Nanobody designs against Arabidopsis SKIP19

The starting design is a nanobody (VHH) with this sequence: QVQLQESGGGLVQAGGSLRLSCAASGREFDYYAMGWYRQAPGKEREFVATISSGGSTYYADSVKGRFTISRDNAKNTVYLQMNSLKPEDTAVYYCAADWDSSYEDYDYWGQGTQVTVSS

Its target is the Arabidopsis thaliana F-box protein SKIP19: MASSSSPPAAMEVGESTNWTELPPELTSAILHRLGAIEILENAQKVCRSWRRVCKDPSMWRKIDMHNLGDLDDMDYNLEIMCRHAVDRSQGGLVDIGIWYFGTVDLLNYIAHRSSNLRSLRLIRCSQITDDGFVEAVVKLPLEELELSYCSFSVESLRVVGQCCLNMKTLKLNKHPQKENDDDALAIAETMPKLRHLQLCGNGLSDTGLNAILDNCSNLEHLDLRRCFNVNLVGDLQKRCFESVKVVRHPNDSIHDIDIGSSEDEDPYDFSDIDLMSGDDDFEGYYDFSGASDFSDYDQFDF

All structures and binding effects here are computed rather than measured, and may be mistaken. Numbering runs sequentially along each chain and follows no antibody scheme.

The binder sits on a mostly helical surface, using CDR1 and CDR3. Its Asp98, Asp100, Asp105 and Asp107 form salt bridges across a basic patch of target Arg51, Lys55 and Arg88. Binder Trp99 lies against target Leu40, Tyr76, Ile80, Met81 and His84. In CDR1, Arg27 pairs with target Asp87, while Tyr31 and Tyr32 rest on target Ile80 and its neighbours. Each design mutates the incumbent, the best binder so far.

1. Tyrosine goes in place of both Asp98 and Asp100, and aspartate in place of Tyr103. Asp98 pairs with target Arg51, Lys55 and Arg88, Asp100 pairs with Arg51, and Tyr103 lies against Lys45, Cys47, Arg48 and Arg51. The design is a far poorer predicted binder. It cannot be placed reliably on the target. Lost charge pairing is a plausible cause, though the mutations cannot be judged separately.

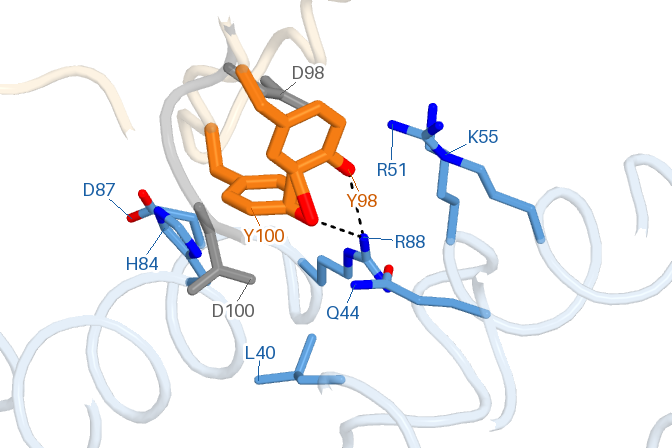
Tyrosines in place of Asp98 and Asp100, with the old binder overlaid on the new pose, showing old side chains in gray, new ones in orange and target residues, including Arg51, Lys55 and Arg88, in blue. Dashes in these pictures mark polar contacts in a single prediction; only those that persist from model to model count as bonds in the text.

2. This design has arginine in place of Ser53, asparagine in place of Tyr58 and leucine in place of Ser101. None of the old residues touches the target consistently. It is probably a poorer predicted binder, and the starting design stays. Arg53 pairs with target Glu41 and Leu101 meets Lys45 and Arg51, but binder Tyr103 loses its hydrogen bond to the target Cys47 backbone. Leucine may fit awkwardly among these charged groups.

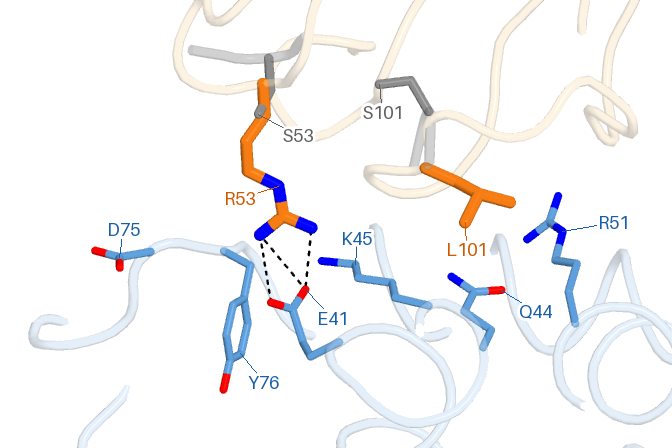
Leucine in place of Ser101 and arginine in place of Ser53, with target Glu41, Lys45 and Arg51.

3. Glutamate goes in place of Gly26 and threonine in place of Ser56, neither of which holds a lasting target contact. The pair is predicted to stabilize the complex slightly and is carried forward. Glu26 forms a salt bridge with target Arg83 and rests on Tyr109, although binder Arg27 leaves target Ile80. Thr56 stays unengaged, so the new charge pair is the likelier contributor.

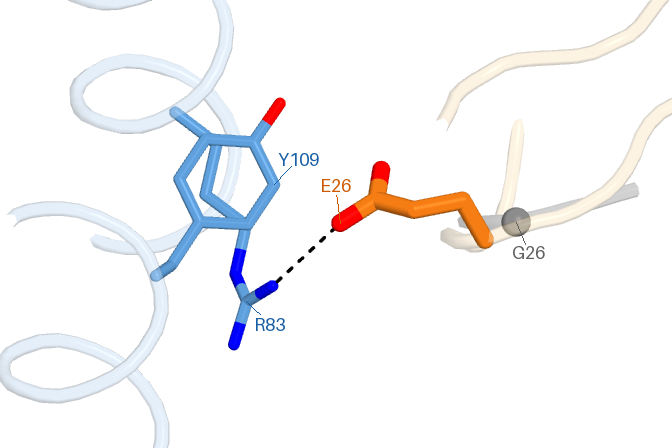
Glutamate in place of Gly26, with target Arg83 and Tyr109.

4. The mutations are proline in place of Ser102, which has no regular target partner, and phenylalanine in place of Tyr106, which grazes target Lys55. Together they are predicted to destabilize the complex greatly, and both are dropped. No dependable pose emerges. Proline may restrict the shape of CDR3, but the old contacts do not explain so large a loss.

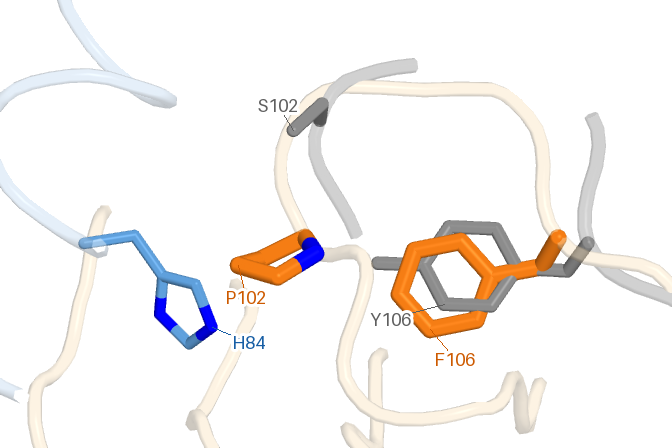
Proline in place of Ser102 and phenylalanine in place of Tyr106, with the old binder overlaid and target His84 drawn.

5. Arginine goes in place of Ser53 and threonine in place of Ser101, both serines lacking stable target contacts. Predicted binding is essentially unchanged, and the incumbent stays. Arg53 pairs with target Glu41, while Thr101 reaches Pro8, Ala9 and Glu12 near the target's N-terminus. Binder Glu26 loses target Arg83 and Tyr109, which may cancel those gains.

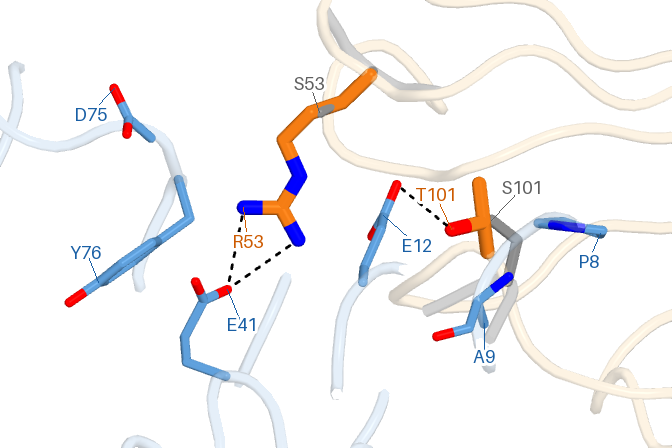
Threonine in place of Ser101 and arginine in place of Ser53, with the old binder overlaid and target Pro8, Ala9, Glu12 and Glu41 drawn.

6. This design puts arginine in place of Glu28, which brushes target Ile80, and threonine in place of the unengaged Ser101. It is about as good a predicted binder as the incumbent and is not kept. Arg28 likewise only brushes Ile80. Thr101 lies against target Arg51 and hydrogen-bonds to it, while binder Glu26 slips off target Tyr109. The mutations may have opposing effects.

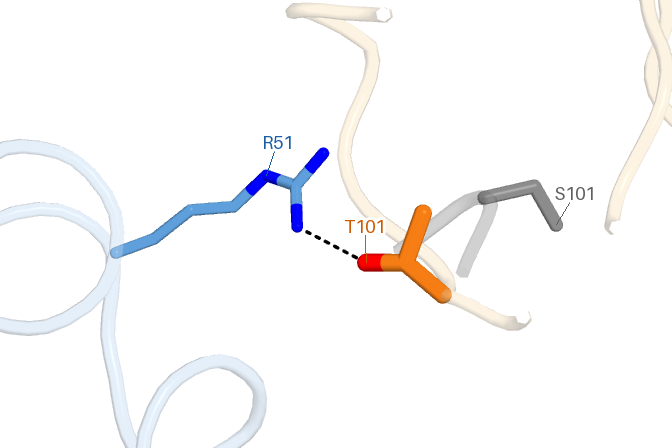
Threonine in place of Ser101, with target Arg51.

7. Glycine returns in place of Glu26 and serine in place of Thr56, alongside asparagine in place of Tyr58. Of these residues only Glu26 engages the target, at Arg83 and Tyr109. The design is a slightly poorer predicted binder and is set aside. None of the replacements makes a lasting contact, and binder Asp98 loses its bonds to target Lys55 and His84. This fits a modest contribution from Glu26.

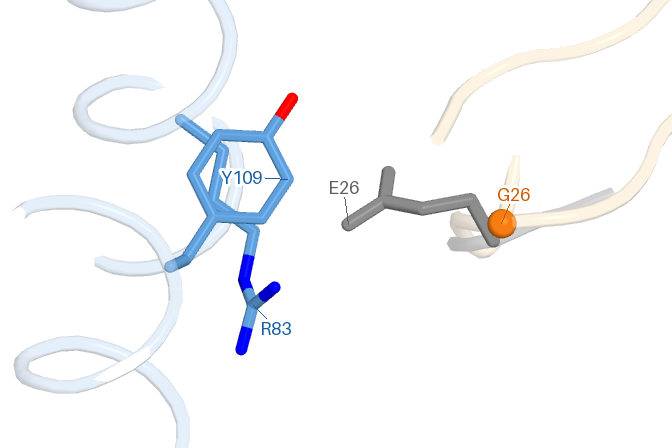
Glycine in place of Glu26, with target Arg83 and Tyr109.

8. The sole mutation is threonine in place of Ser101, which has no consistent target partner. It is predicted to stabilize the complex and joins the incumbent. Thr101 hydrogen-bonds to target Arg51 and nestles against it, and binder Arg27 regains target Ile80. Threonine keeps serine's hydroxyl and adds a methyl group, which probably supplies packing and helps orient the bond. The accompanying arginines may have masked this benefit in designs 5 and 6.

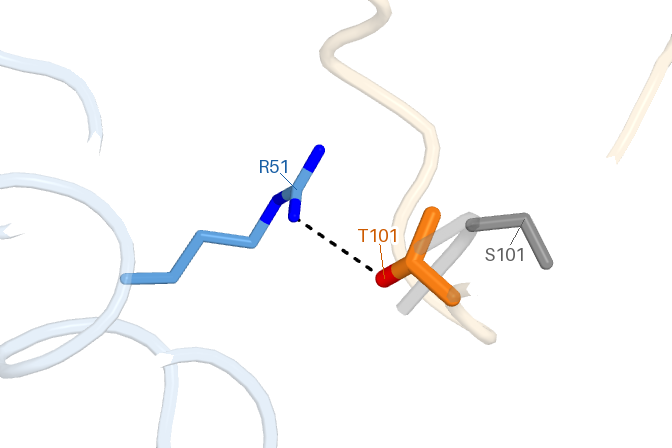
Threonine in place of Ser101, with the old binder overlaid and target Arg51 drawn.

9. Proline goes in place of Ser102, still without a regular target contact. The predicted stability of the complex hardly moves, so serine stays. Pro102 touches target Met11 and Lys45, and binder Tyr58 and Tyr59 reach the target's N-terminal segment, which may be too flexible to offer much. Proline is therefore tolerated, at least with Thr101 present.

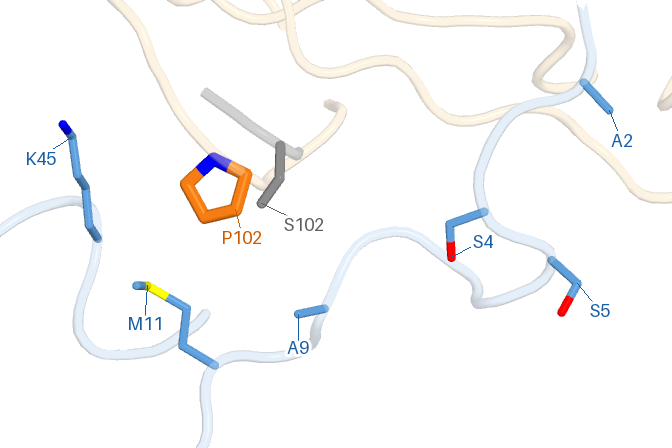
Proline in place of Ser102, with target Ala9, Met11 and Lys45.

10. The design carries glutamine in place of Tyr59, tryptophan in place of Asp105 and histidine in place of Tyr108. Tyr59 has no steady partner, but Asp105 pairs with target Arg51 and bonds through its backbone to Arg51 and Lys55, while Tyr108 hydrogen-bonds to target His84 and Asp87. This is a much poorer predicted binder and is discarded. Its pose is uncertain. A bulky ring replacing an acid in the basic patch is a likely cause, and the shorter histidine may also miss tyrosine's partners.

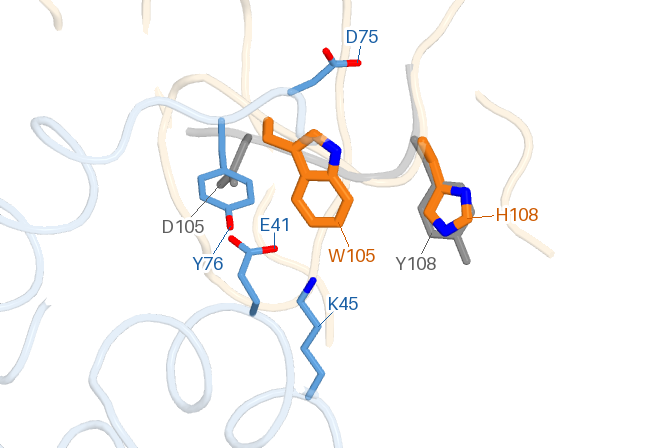
Tryptophan in place of Asp105 and histidine in place of Tyr108, with the old binder overlaid and target Glu41, Lys45, Asp75 and Tyr76 drawn.

11. Arginine goes in place of Ser53, asparagine in place of Tyr58 and phenylalanine in place of Tyr106. Only Tyr106 reaches the target, skimming Arg51 and Lys55. Predicted binding is about level, and the incumbent stands. Arg53 pairs with target Glu41 but also approaches Lys45, where repulsion may offset the attraction. Phe106 skims the same residues as tyrosine, suggesting that the hydroxyl is dispensable here.

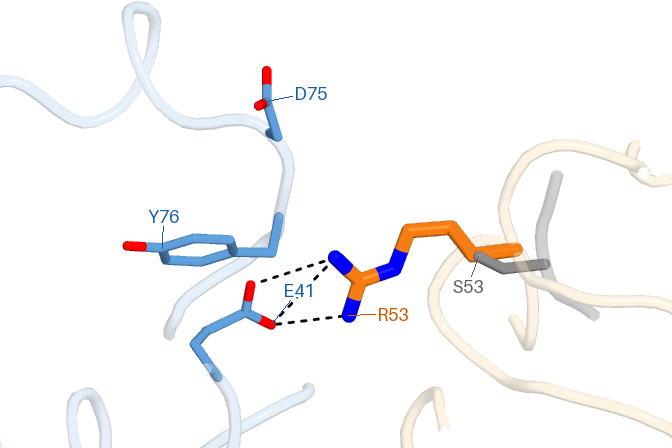
Arginine in place of Ser53, with target Glu41, Asp75 and Tyr76.

12. This design has asparagine in place of Tyr58 and proline in place of Ser102, both previously without firm target contacts. The complex is predicted to be about as stable as before, and neither mutation is kept. Pro102 rests on target Lys45, and binder Tyr103 bonds to that lysine's backbone. As in design 9, extra contacts bring no evident gain.

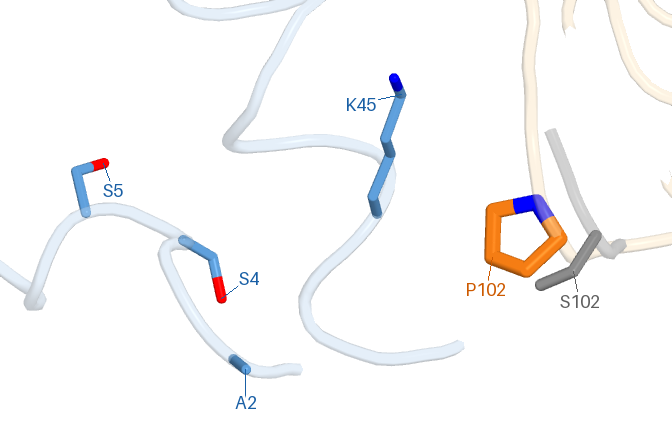
Proline in place of Ser102, with target Ala2, Ser4, Ser5 and Lys45.

13. Lysine goes in place of Asp30 and arginine in place of Ser53, neither of which contacts the target steadily. The design is a slightly better predicted binder and becomes the incumbent. The binder shifts, with Arg53 pairing with target Glu41 and Asp100 with target Lys45. Lys30 finds no partner. Since the Arg53 bridge also appears in designs that do not improve, the gain may depend on the shifted pose or the charge reversal at position 30.

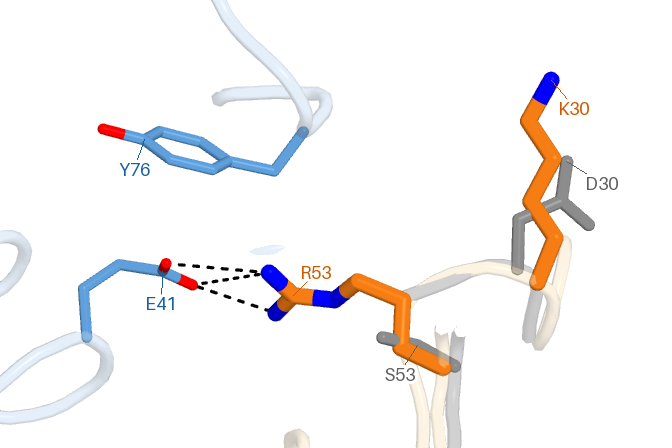
Arginine in place of Ser53 and lysine in place of Asp30, with the old binder overlaid and target Glu41 and Tyr76 drawn.

14. The mutations are leucine in place of Tyr32, which lies against target His84 and hydrogen-bonds to it, and asparagine in place of Glu104, which pairs with target Arg48. They are predicted to destabilize the complex greatly and are dropped. Neither replacement holds a contact, the pose moves, and binder Glu26 and Arg27 both lose target Arg83. Leucine lacks the ring and hydroxyl, and asparagine lacks the charge, so either or both could be responsible.

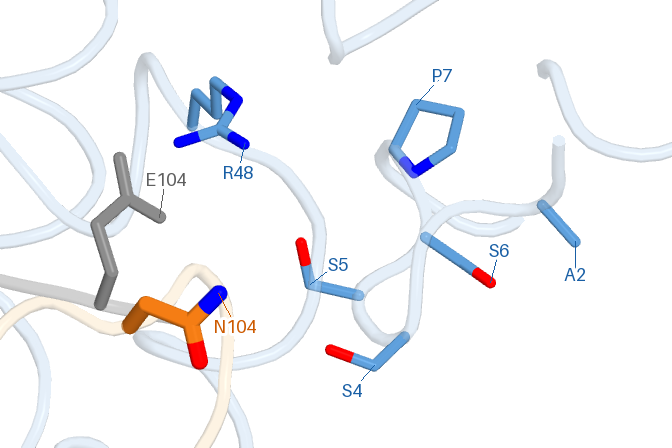
Asparagine in place of Glu104, with target Arg48 and residues near the target's N-terminus.

The best overall is design 13, a far better predicted binder than the start, with a confidently modelled interface. It carries Glu26, Lys30, Arg53, Thr56 and Thr101.

Final sequence: QVQLQESGGGLVQAGGSLRLSCAASEREFKYYAMGWYRQAPGKEREFVATISRGGTTYYADSVKGRFTISRDNAKNTVYLQMNSLKPEDTAVYYCAADWDTSYEDYDYWGQGTQVTVSS

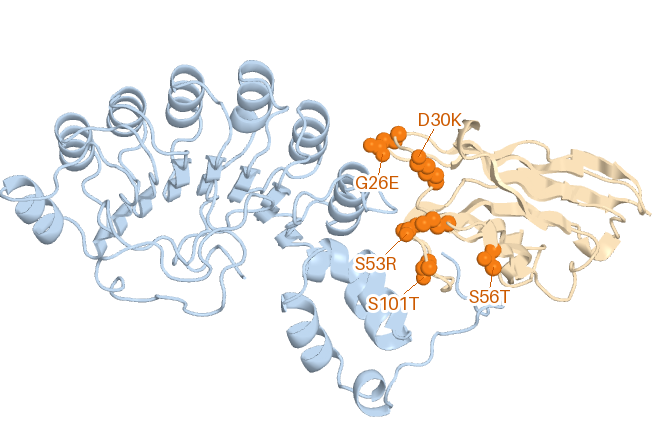
The whole final complex, with the target in pale blue, the binder in pale orange and side chains that differ from the start as orange spheres.

The predictions favor an acidic CDR3, with Asp98, Asp100, Glu104, Asp105 and Asp107 facing target Lys45, Arg48, Arg51, Lys55 and Arg88. Aromatic residues complete the core: Tyr32 and Tyr108 bond to target His84, Tyr103 lies along the basic patch, and Tyr31 and Trp99, neither mutated here, cover target Tyr76 and Ile80.

Around that core, the best-supported addition is the small, hydroxyl-bearing threonine at 101, against target Arg51. An acid at 26 near target Arg83 appears to help modestly, while arginine at 53 features in a gain only alongside Lys30. The predictions disfavor combinations that replace the CDR3 acids with neutral or bulky residues while removing interface tyrosines. They also caution against pairing Pro102 with Phe106, although each is tolerated separately in designs carrying Thr101.